Designing a nanobody against a toxin from Acidobacteriota

Target toxin: MANSYKITEFAVSDLKEIWEYIAEFNSESASRTINELTEKFHLLANNPMLGRTEHDYIIGLRSFPYKKYVIYYFPTENGVEIYRVFHGARNIEDSFEDYFEGLKS

Starting nanobody binder, numbered sequentially along the chain: QVQLQESGGGLVQPGGSLRLSCAASGSSIKDYIVGWYRQAPGKQREPVAISTSAGTAYYAEPVKGRFTISRDNAQNKVYLQMNSLKPEDTAVYYCWLPDLGFGRSSWGQGTQVTVSS

The two are predicted to dock like this:
Amino acid sequence: MANSYKITEFAVSDLKEIWEYIAEFNSESASRTINELTEKFHLLANNPMLGRTEHDYIIGLRSFPYKKYVIYYFPTENGVEIYRVFHGARNIEDSFEDYFEGLKS
Amino acid sequence: QVQLQESGGGLVQPGGSLRLSCAASGSSIKDYIVGWYRQAPGKQREPVAISTSAGTAYYAEPVKGRFTISRDNAQNKVYLQMNSLKPEDTAVYYCWLPDLGFGRSSWGQGTQVTVSS
């Protein structure tokens, strides 16, 4: 029986932004990229521990790189929850800045 | 923009229990990761527990098996049930919603928990 994934509204918004960026150049490539990322969500759902642990950011968080992207997710009892999908050139520390500021206070 | 207010702290004897509440307003918490952090005197703020939007919970090792995070999305609240309390659990406890990549994290004002031996 295959496990499943749940995708957050944050990750849906991330995928929309990825699609829109690529689609300005080629809509077929944009759709293919989203399909490839979704196939990785299925892979992670069946292999929840495949990604690298990221507990320094948030306990329980894992990451899995794919091409220019990094998939951030949490293992669940029956698969995974896809939390964010960032473009790899994006500075991840800037994205967590408020979180890290809270930890230092 | 989400605003948070913690309650339920107090003085308790070792071995006792407390239930902390966090009331959120301004937006629904249903799609957020929610968490509890604590800060003891002279120490840095440290994670205690988080709940993913799907309700999966993760705990820091010192509290595993003793604390339970839960959420009530309909009432827009987060809870931390703290059992078998120890003097080491003495801290200000903060409710927290991280916002990875799109905005600012939200923090509450904190509620004091004191476990007096």
């Amino acid at each position: 029986m295959a496990n499943s994934y749940k995708i957050t509204e944050f990750a849906v918004s991330d995928l929309k932004e990825i699609w829109e960026y690529i689609a300005e150049f080629n809509s077929e490539s944009a759709s293919r990229t989203i399909n490839e990322l979704t196939e990785k969500f299925h892979l992670l759902a069946n292999n929840p521990m495949l990604g690298r642990t990221e507990h320094d950011y948030i306990i329980g968080l894992r990451s899995f790189p794919y091409k220019k992207y990094v998939i951030y997710y949490f293992p669940t009892e029956n698969g995974v929850e896809i939390y964010r999908v960032f473009h790899g050139a994006r500075n991840i520390e800037d994205s967590f800045e408020d979180y890290f500021e809270g930890l230092k206070s | 923009q989400v605003q948070l207010q913690e309650s339920g702290g107090g003085l308790v004897q070792p071995g006792g229990s407390l239930r902390l509440s966090c009331a959120a307003s301004g937006s629904s918490i249903k799609d957020y990761i929610v968490g509890w952090y604590r800060q003891a005197p002279g120490k840095q703020r440290e994670p205690v527990a988080i709940s993913t939007s799907a309700g999966t919970a993760y705990y820091a090792e010192p509290v595993k098996g003793r604390f339970t995070i839960s959420r009530d999305n309909a009432q827009n609240k987060v809870y931390l049930q703290m059992n078998s309390l120890k003097p080491e659990d003495t801290a200000v406890y903060y409710c927290w919603l991280p916002d990875l990549g799109f905005g600012r994290s939200s923090w509450g004002q904190g509620t004091q928990v004191t476990v007096s031996s």

Every structure and binding outcome here is a computed prediction, with no laboratory measurement behind it.

1. In the binder's CDR2, A54 hydrogen-bonds through its backbone to target E81. Is A54N predicted to enhance affinity, reduce it or leave it alone? To reduce it. The mutant has no reliable bound pose, so the cause is unclear, though a polar amide may suit this spot less well than a nonpolar side chain. The starting design remains the current lead.

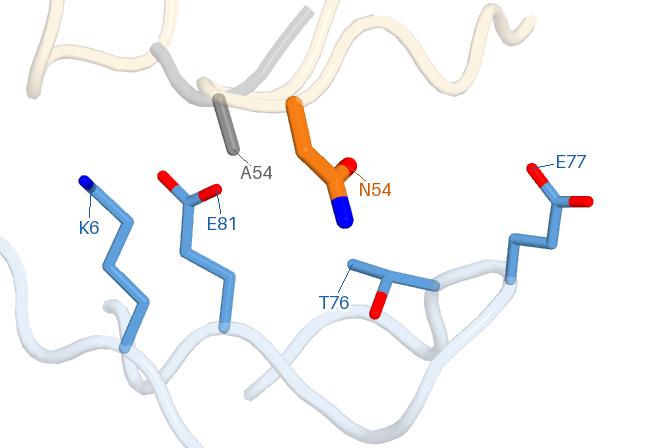
A54N beside target K6, T76, E77 and E81, with the old side chain in grey, the new one in orange and target residues in blue. Dashes in these pictures mark polar contacts in a single prediction; some don't hold up in repeat predictions, and the text doesn't count them.

2. Binder Y32, in CDR1, rests against target F10. Is Y32N expected to bind better than the current lead, worse or the same? About the same, so it is not kept. Asparagine only grazes F10. Contacts shift elsewhere, and gains such as a salt bridge from binder D31 to target K6 may offset the losses.

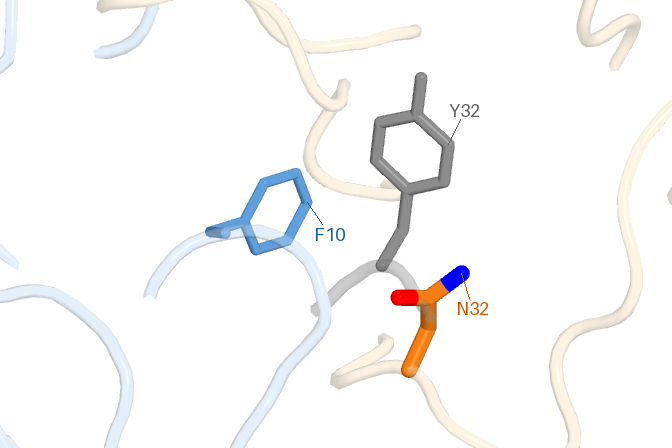
Y32N beside target F10.

3. Binder S53 hydrogen-bonds to target E81, binder Y58 contacts target I59, G60, F74 and P75, and binder W96 leans on target Y99. Do S53N, Y58M and W96I together favour or disfavour predicted binding? They disfavour it and are dropped. No dependable pose emerges. Removing two aromatic rings may cost hydrophobic packing, but no single mutation can be blamed.

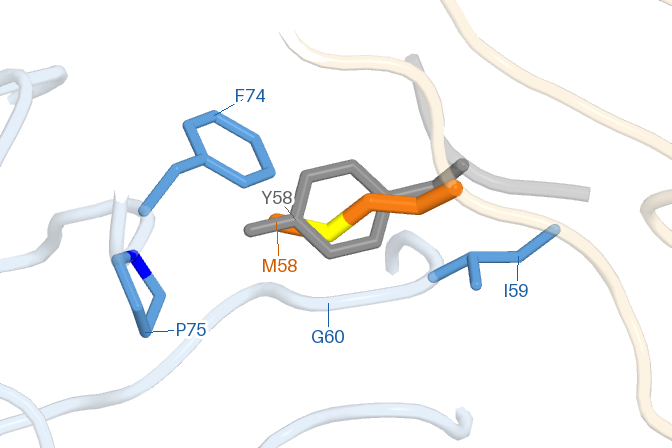
Y58M with target I59, G60, F74 and P75.

4. Binder A54 bonds to target E81. In CDR3, L100 contacts target Y83 and R84, and F102 lies against target F10 and R84. How do A54L, L100G and F102R affect predicted affinity? They enhance it, and this mutant becomes the current lead. L54 packs against target K6 and E81, G100 keeps the backbone bond to R84, and R102 sits near the like charge of target R90. Leucine's added packing may outweigh the CDR3 losses, though its effect is not isolated.

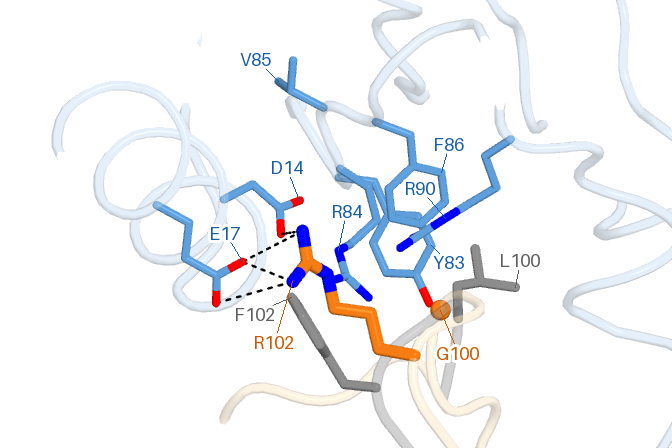
L100G and F102R among target D14, E17, Y83, R84, V85, F86 and R90.

5. Binder D31 touches target E9, binder S53 skims target T8 and E81, and binder S105 meets target Y99. With D31K, S53R and S105Y, is predicted binding better, worse or the same? Worse, and the current lead stands. The mutant cannot be placed with confidence. Three larger side chains may crowd the interface.

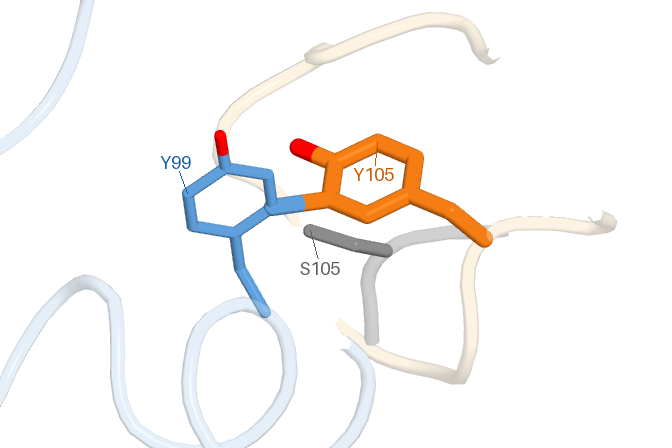
S105Y beside target Y99.

6. Binder Y32 lies against target F10. Does Y32E favour or disfavour modelled binding? It does neither and is not kept. Glutamate still packs against F10, perhaps through its methylene groups, which suggests that this position needs no aromatic ring.

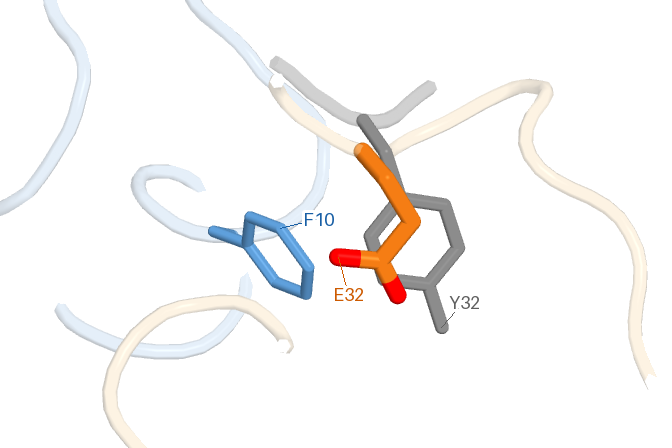
Y32E beside target F10.

7. Binder T52, in CDR2, touches target F74 and E81 and hydrogen-bonds to the latter. How would you categorise the predicted effect of T52I? Affinity-neutral, so threonine stays. Isoleucine keeps the packing without the hydrogen bond. Its larger nonpolar surface, or a new salt bridge from binder D31 to target K6, may compensate.

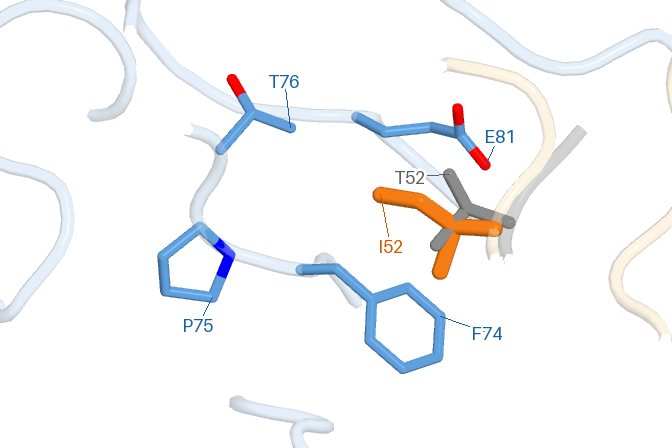
T52I with target F74, P75, T76 and E81.

8. Binder Y58, in CDR2, covers target I59, G60 and F74 and hydrogen-bonds to the backbone of target P75. Is Y58D predicted to bind better, worse or the same? Far worse, and it is discarded. No convincing pose is found. Aspartate probably falls short of the ring's contacts while bringing a charge to a largely nonpolar patch.

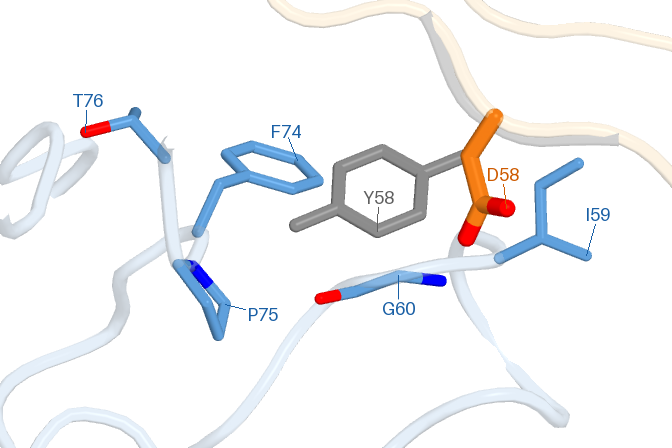
Y58D, laid onto the earlier design's pose, with target I59, G60, F74, P75 and T76.

9. Binder I33, in CDR1, sits against target F74 and Y83. Does I33N favour or disfavour computed binding? It strongly disfavours it, so isoleucine stays. The mutant has no trustworthy pose. Asparagine is not much smaller, so polarity is the likely problem: burying an amide against these rings would cost it hydrogen bonds to water.

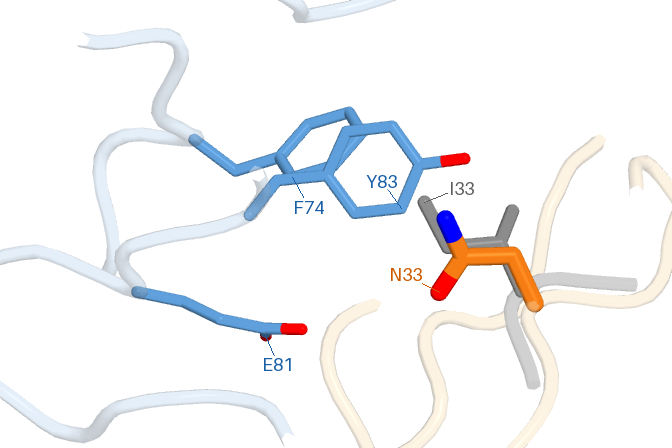
I33N with target F74, E81 and Y83.

10. Y32A trims the binder ring that touches target F10 to a methyl group. Is it expected to raise affinity, lower it or be neutral? Neutral, and the current lead is unchanged. Alanine makes no lasting target contact, while binder D99 now meets F10. Together with Y32N and Y32E, this suggests that the tyrosine is dispensable.

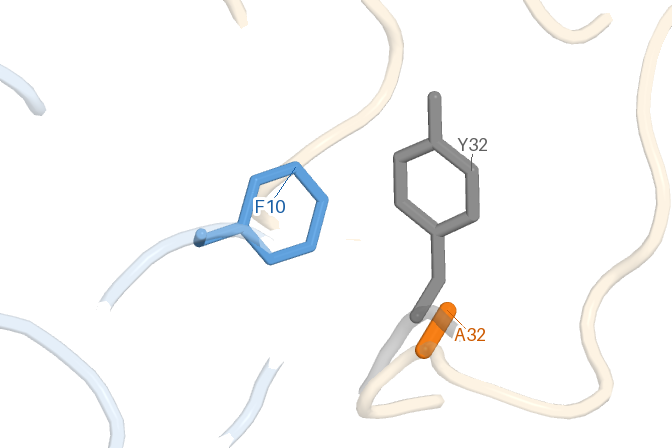
Y32A beside target F10.

11. Binder Y58 lies over target I59, G60 and F74 and bonds to the target's P75 backbone. Is Y58H better, worse or the same for predicted binding? Better, and it becomes the current lead. Histidine preserves those contacts and also packs against P75. Unlike aspartate, it offers a ring that can donate a hydrogen bond, and it may fit more snugly than tyrosine.

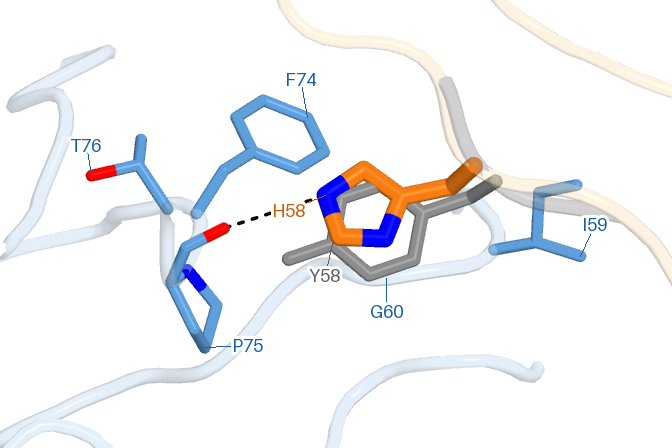
Y58H with target I59, G60, F74, P75 and T76.

12. Binder D31 grazes target E9 and F10, binder L54 packs against target K6, T8 and E81, and binder R104 has no stable partner. Do D31N, L54A and R104K favour predicted binding or disfavour it? They disfavour it and are dropped. N31 touches E9, A54 makes only a backbone bond to E81, and K104 brushes target D98 and E101. Lost leucine packing is a plausible cause, although the other mutations may contribute.

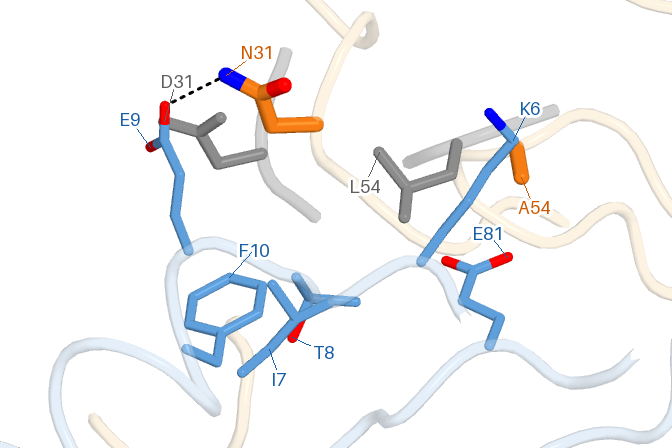
L54A and D31N with target K6, I7, T8, E9, F10 and E81.

13. Binder I50 nestles against target I58, I59 and F74, binder T52 contacts target F74 and E81, and binder R104 makes no regular contact. What do I50E, T52F and R104H do to predicted affinity? They reduce it sharply, and none is kept. No reliable complex results. A charge in the hydrophobic patch and a bulky ring replacing threonine are both suspects.

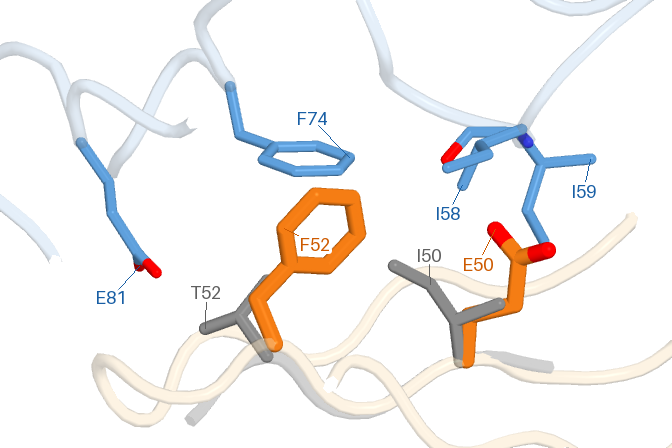
T52F and I50E, laid onto the earlier design's pose, with target I58, I59, F74 and E81.

14. Binder L54 touches target K6, T8 and E81. In CDR3, P98 just reaches target I58, and R104 has no consistent partner. Is a mutant with L54I, P98T and R104F expected to bind better, worse or the same? Worse, so the current lead stays. I54 keeps K6 and E81 but loses T8, T98 only skims target I58 and Y83, and F104 finds no partner. Isoleucine's different branching may fit less well, but the three effects cannot be separated.

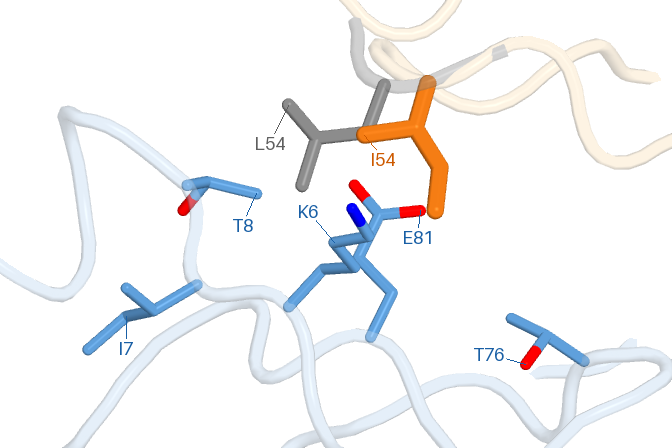
L54I with target K6, I7, T8, T76 and E81.

15. Binder P98 makes only glancing contact with target I58. Does P98L favour or disfavour modelled binding? It favours it and joins the current lead. Leucine packs against target I58 and F96. Reaching this hydrophobic surface apparently outweighs the contacts lost between binder Y32 and target F10, and between binder W96 and target I58.

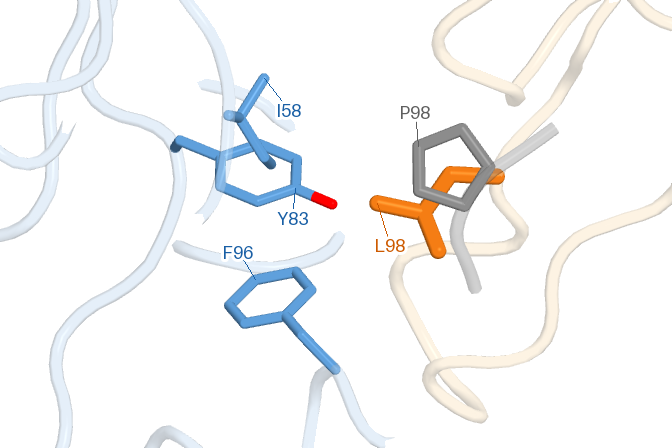
P98L with target I58, Y83 and F96.

16. Binder S53, in CDR2, has no persistent target contact in the current lead. Is S53I predicted to be affinity-enhancing, affinity-reducing or neutral? Affinity-enhancing, and it is carried forward. Isoleucine reaches target T8, F10 and Y83, probably burying nonpolar surface that serine leaves open. Backbone hydrogen bonds also form from binder L54 to target E81 and from binder G101 to target R84, while others are lost.

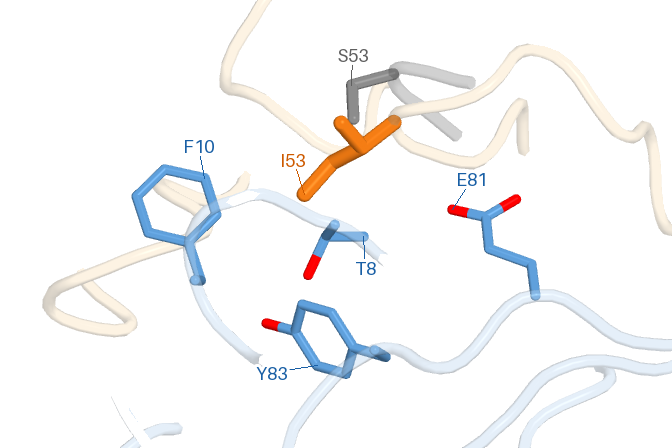
S53I with target T8, F10, E81 and Y83.

17. Binder G101, in CDR3, bonds through its backbone to target R84. Is computed binding better, worse or the same with G101R? About the same, so glycine stays. Arginine keeps that bond, forms a salt bridge with target E9 and touches target F10. The cost of desolvating and ordering a long, charged side chain may cancel these gains.

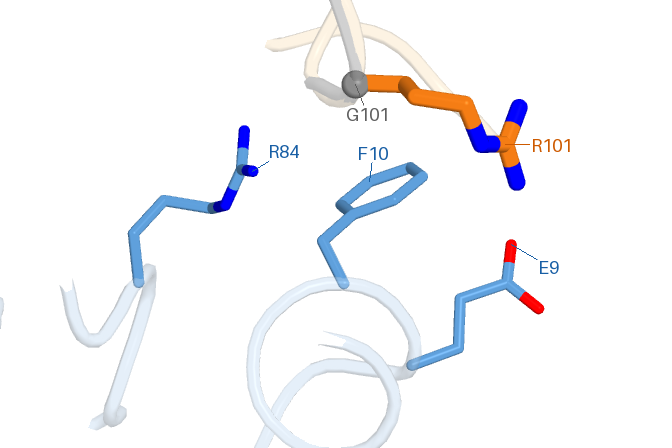
G101R with target E9, F10 and R84.

18. Binder D31, in CDR1, touches target F10 and lies near the like charge of target E9. Does D31N favour or disfavour predicted binding? It does neither and is not adopted. Asparagine keeps the F10 contact and hydrogen-bonds to E9. Water may already screen the repulsion, or losses elsewhere, including binder I50's contact with target I58, may offset the new bond.

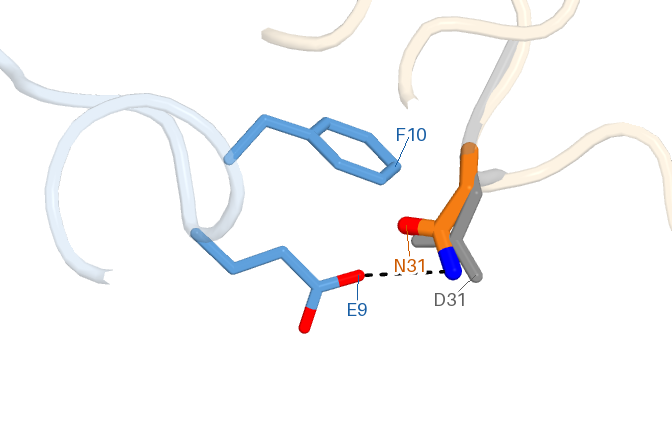
D31N beside target E9 and F10.

19. In the binder's CDR3, L98 packs against target I58 and F96, G100 makes a backbone bond to target R84, and R102 brushes target S95. How would you categorise L98M, G100R and R102V together? As affinity-reducing in the prediction, so they are dropped. M98 keeps leucine's partners and adds target Y99, R100 touches target F10 but loses the R84 bond, and V102 grazes R84 and S95. Losing that bond, and another from binder S105 to the backbone of target D98, may explain the decline, though no single mutation is isolated.

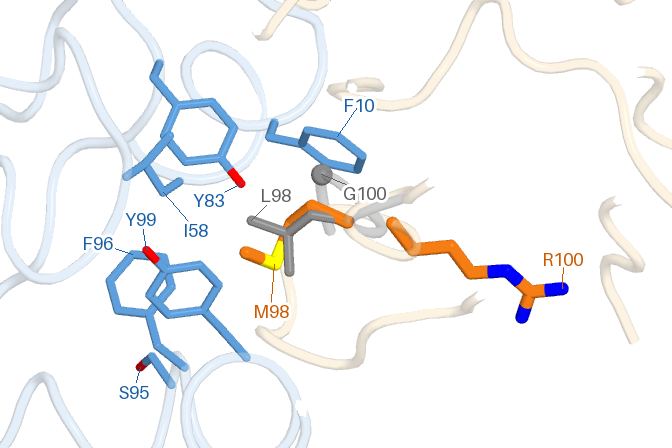
L98M and G100R with target F10, I58, Y83, S95, F96 and Y99.

The best design overall is mutant 16, which carries S53I, A54L, Y58H, P98L, L100G and F102R. It is predicted to bind far better than the starting nanobody, and its interface is modelled with confidence.

Final sequence: QVQLQESGGGLVQPGGSLRLSCAASGSSIKDYIVGWYRQAPGKQREPVAISTILGTAHYAEPVKGRFTISRDNAQNKVYLQMNSLKPEDTAVYYCWLLDGGRGRSSWGQGTQVTVSS

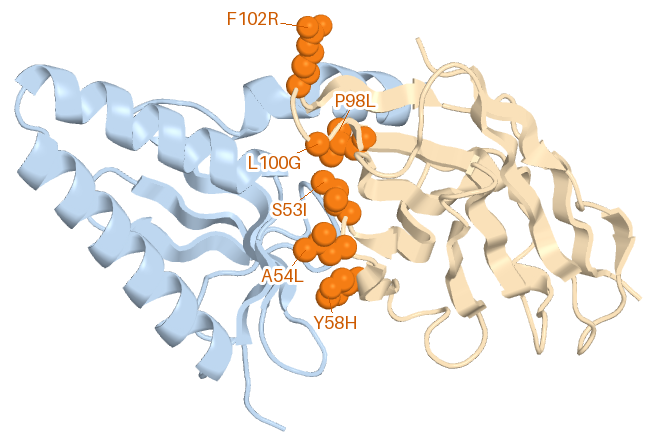
The whole final complex, with the target in pale blue, the binder in pale orange and side chains that differ from the start as orange spheres.

Against this target, the predictions favour hydrophobic side chains that reach its nonpolar surface. Binder I33 and I50 together cover target I58, I59, F74 and Y83. Binder I53 reaches target T8, F10 and Y83, and binder L98 reaches target I58 and F96. At binder position 58, a hydrogen-bonding ring does best, with histidine ahead of tyrosine. Leucine appears preferable at 54, although that evidence comes from combined mutations.

Around this core, binder T52 and L54 hydrogen-bond to target E81, and the backbones of binder G100 and G101 hold target R84. Binder Y37, W96, S105 and W107 meet the target helix around Y99. These contacts look worth preserving, though most are not tested singly.

The predictions argue against asparagine at binder positions 33 and 54 and aspartate at 58. Less certainly, they warn against a charge at 50, a bulky ring at 52 and arginine at 100. The binder tolerates several residues at 32, and new polar contacts from 31 or 101 to target E9 bring no clear predicted gain.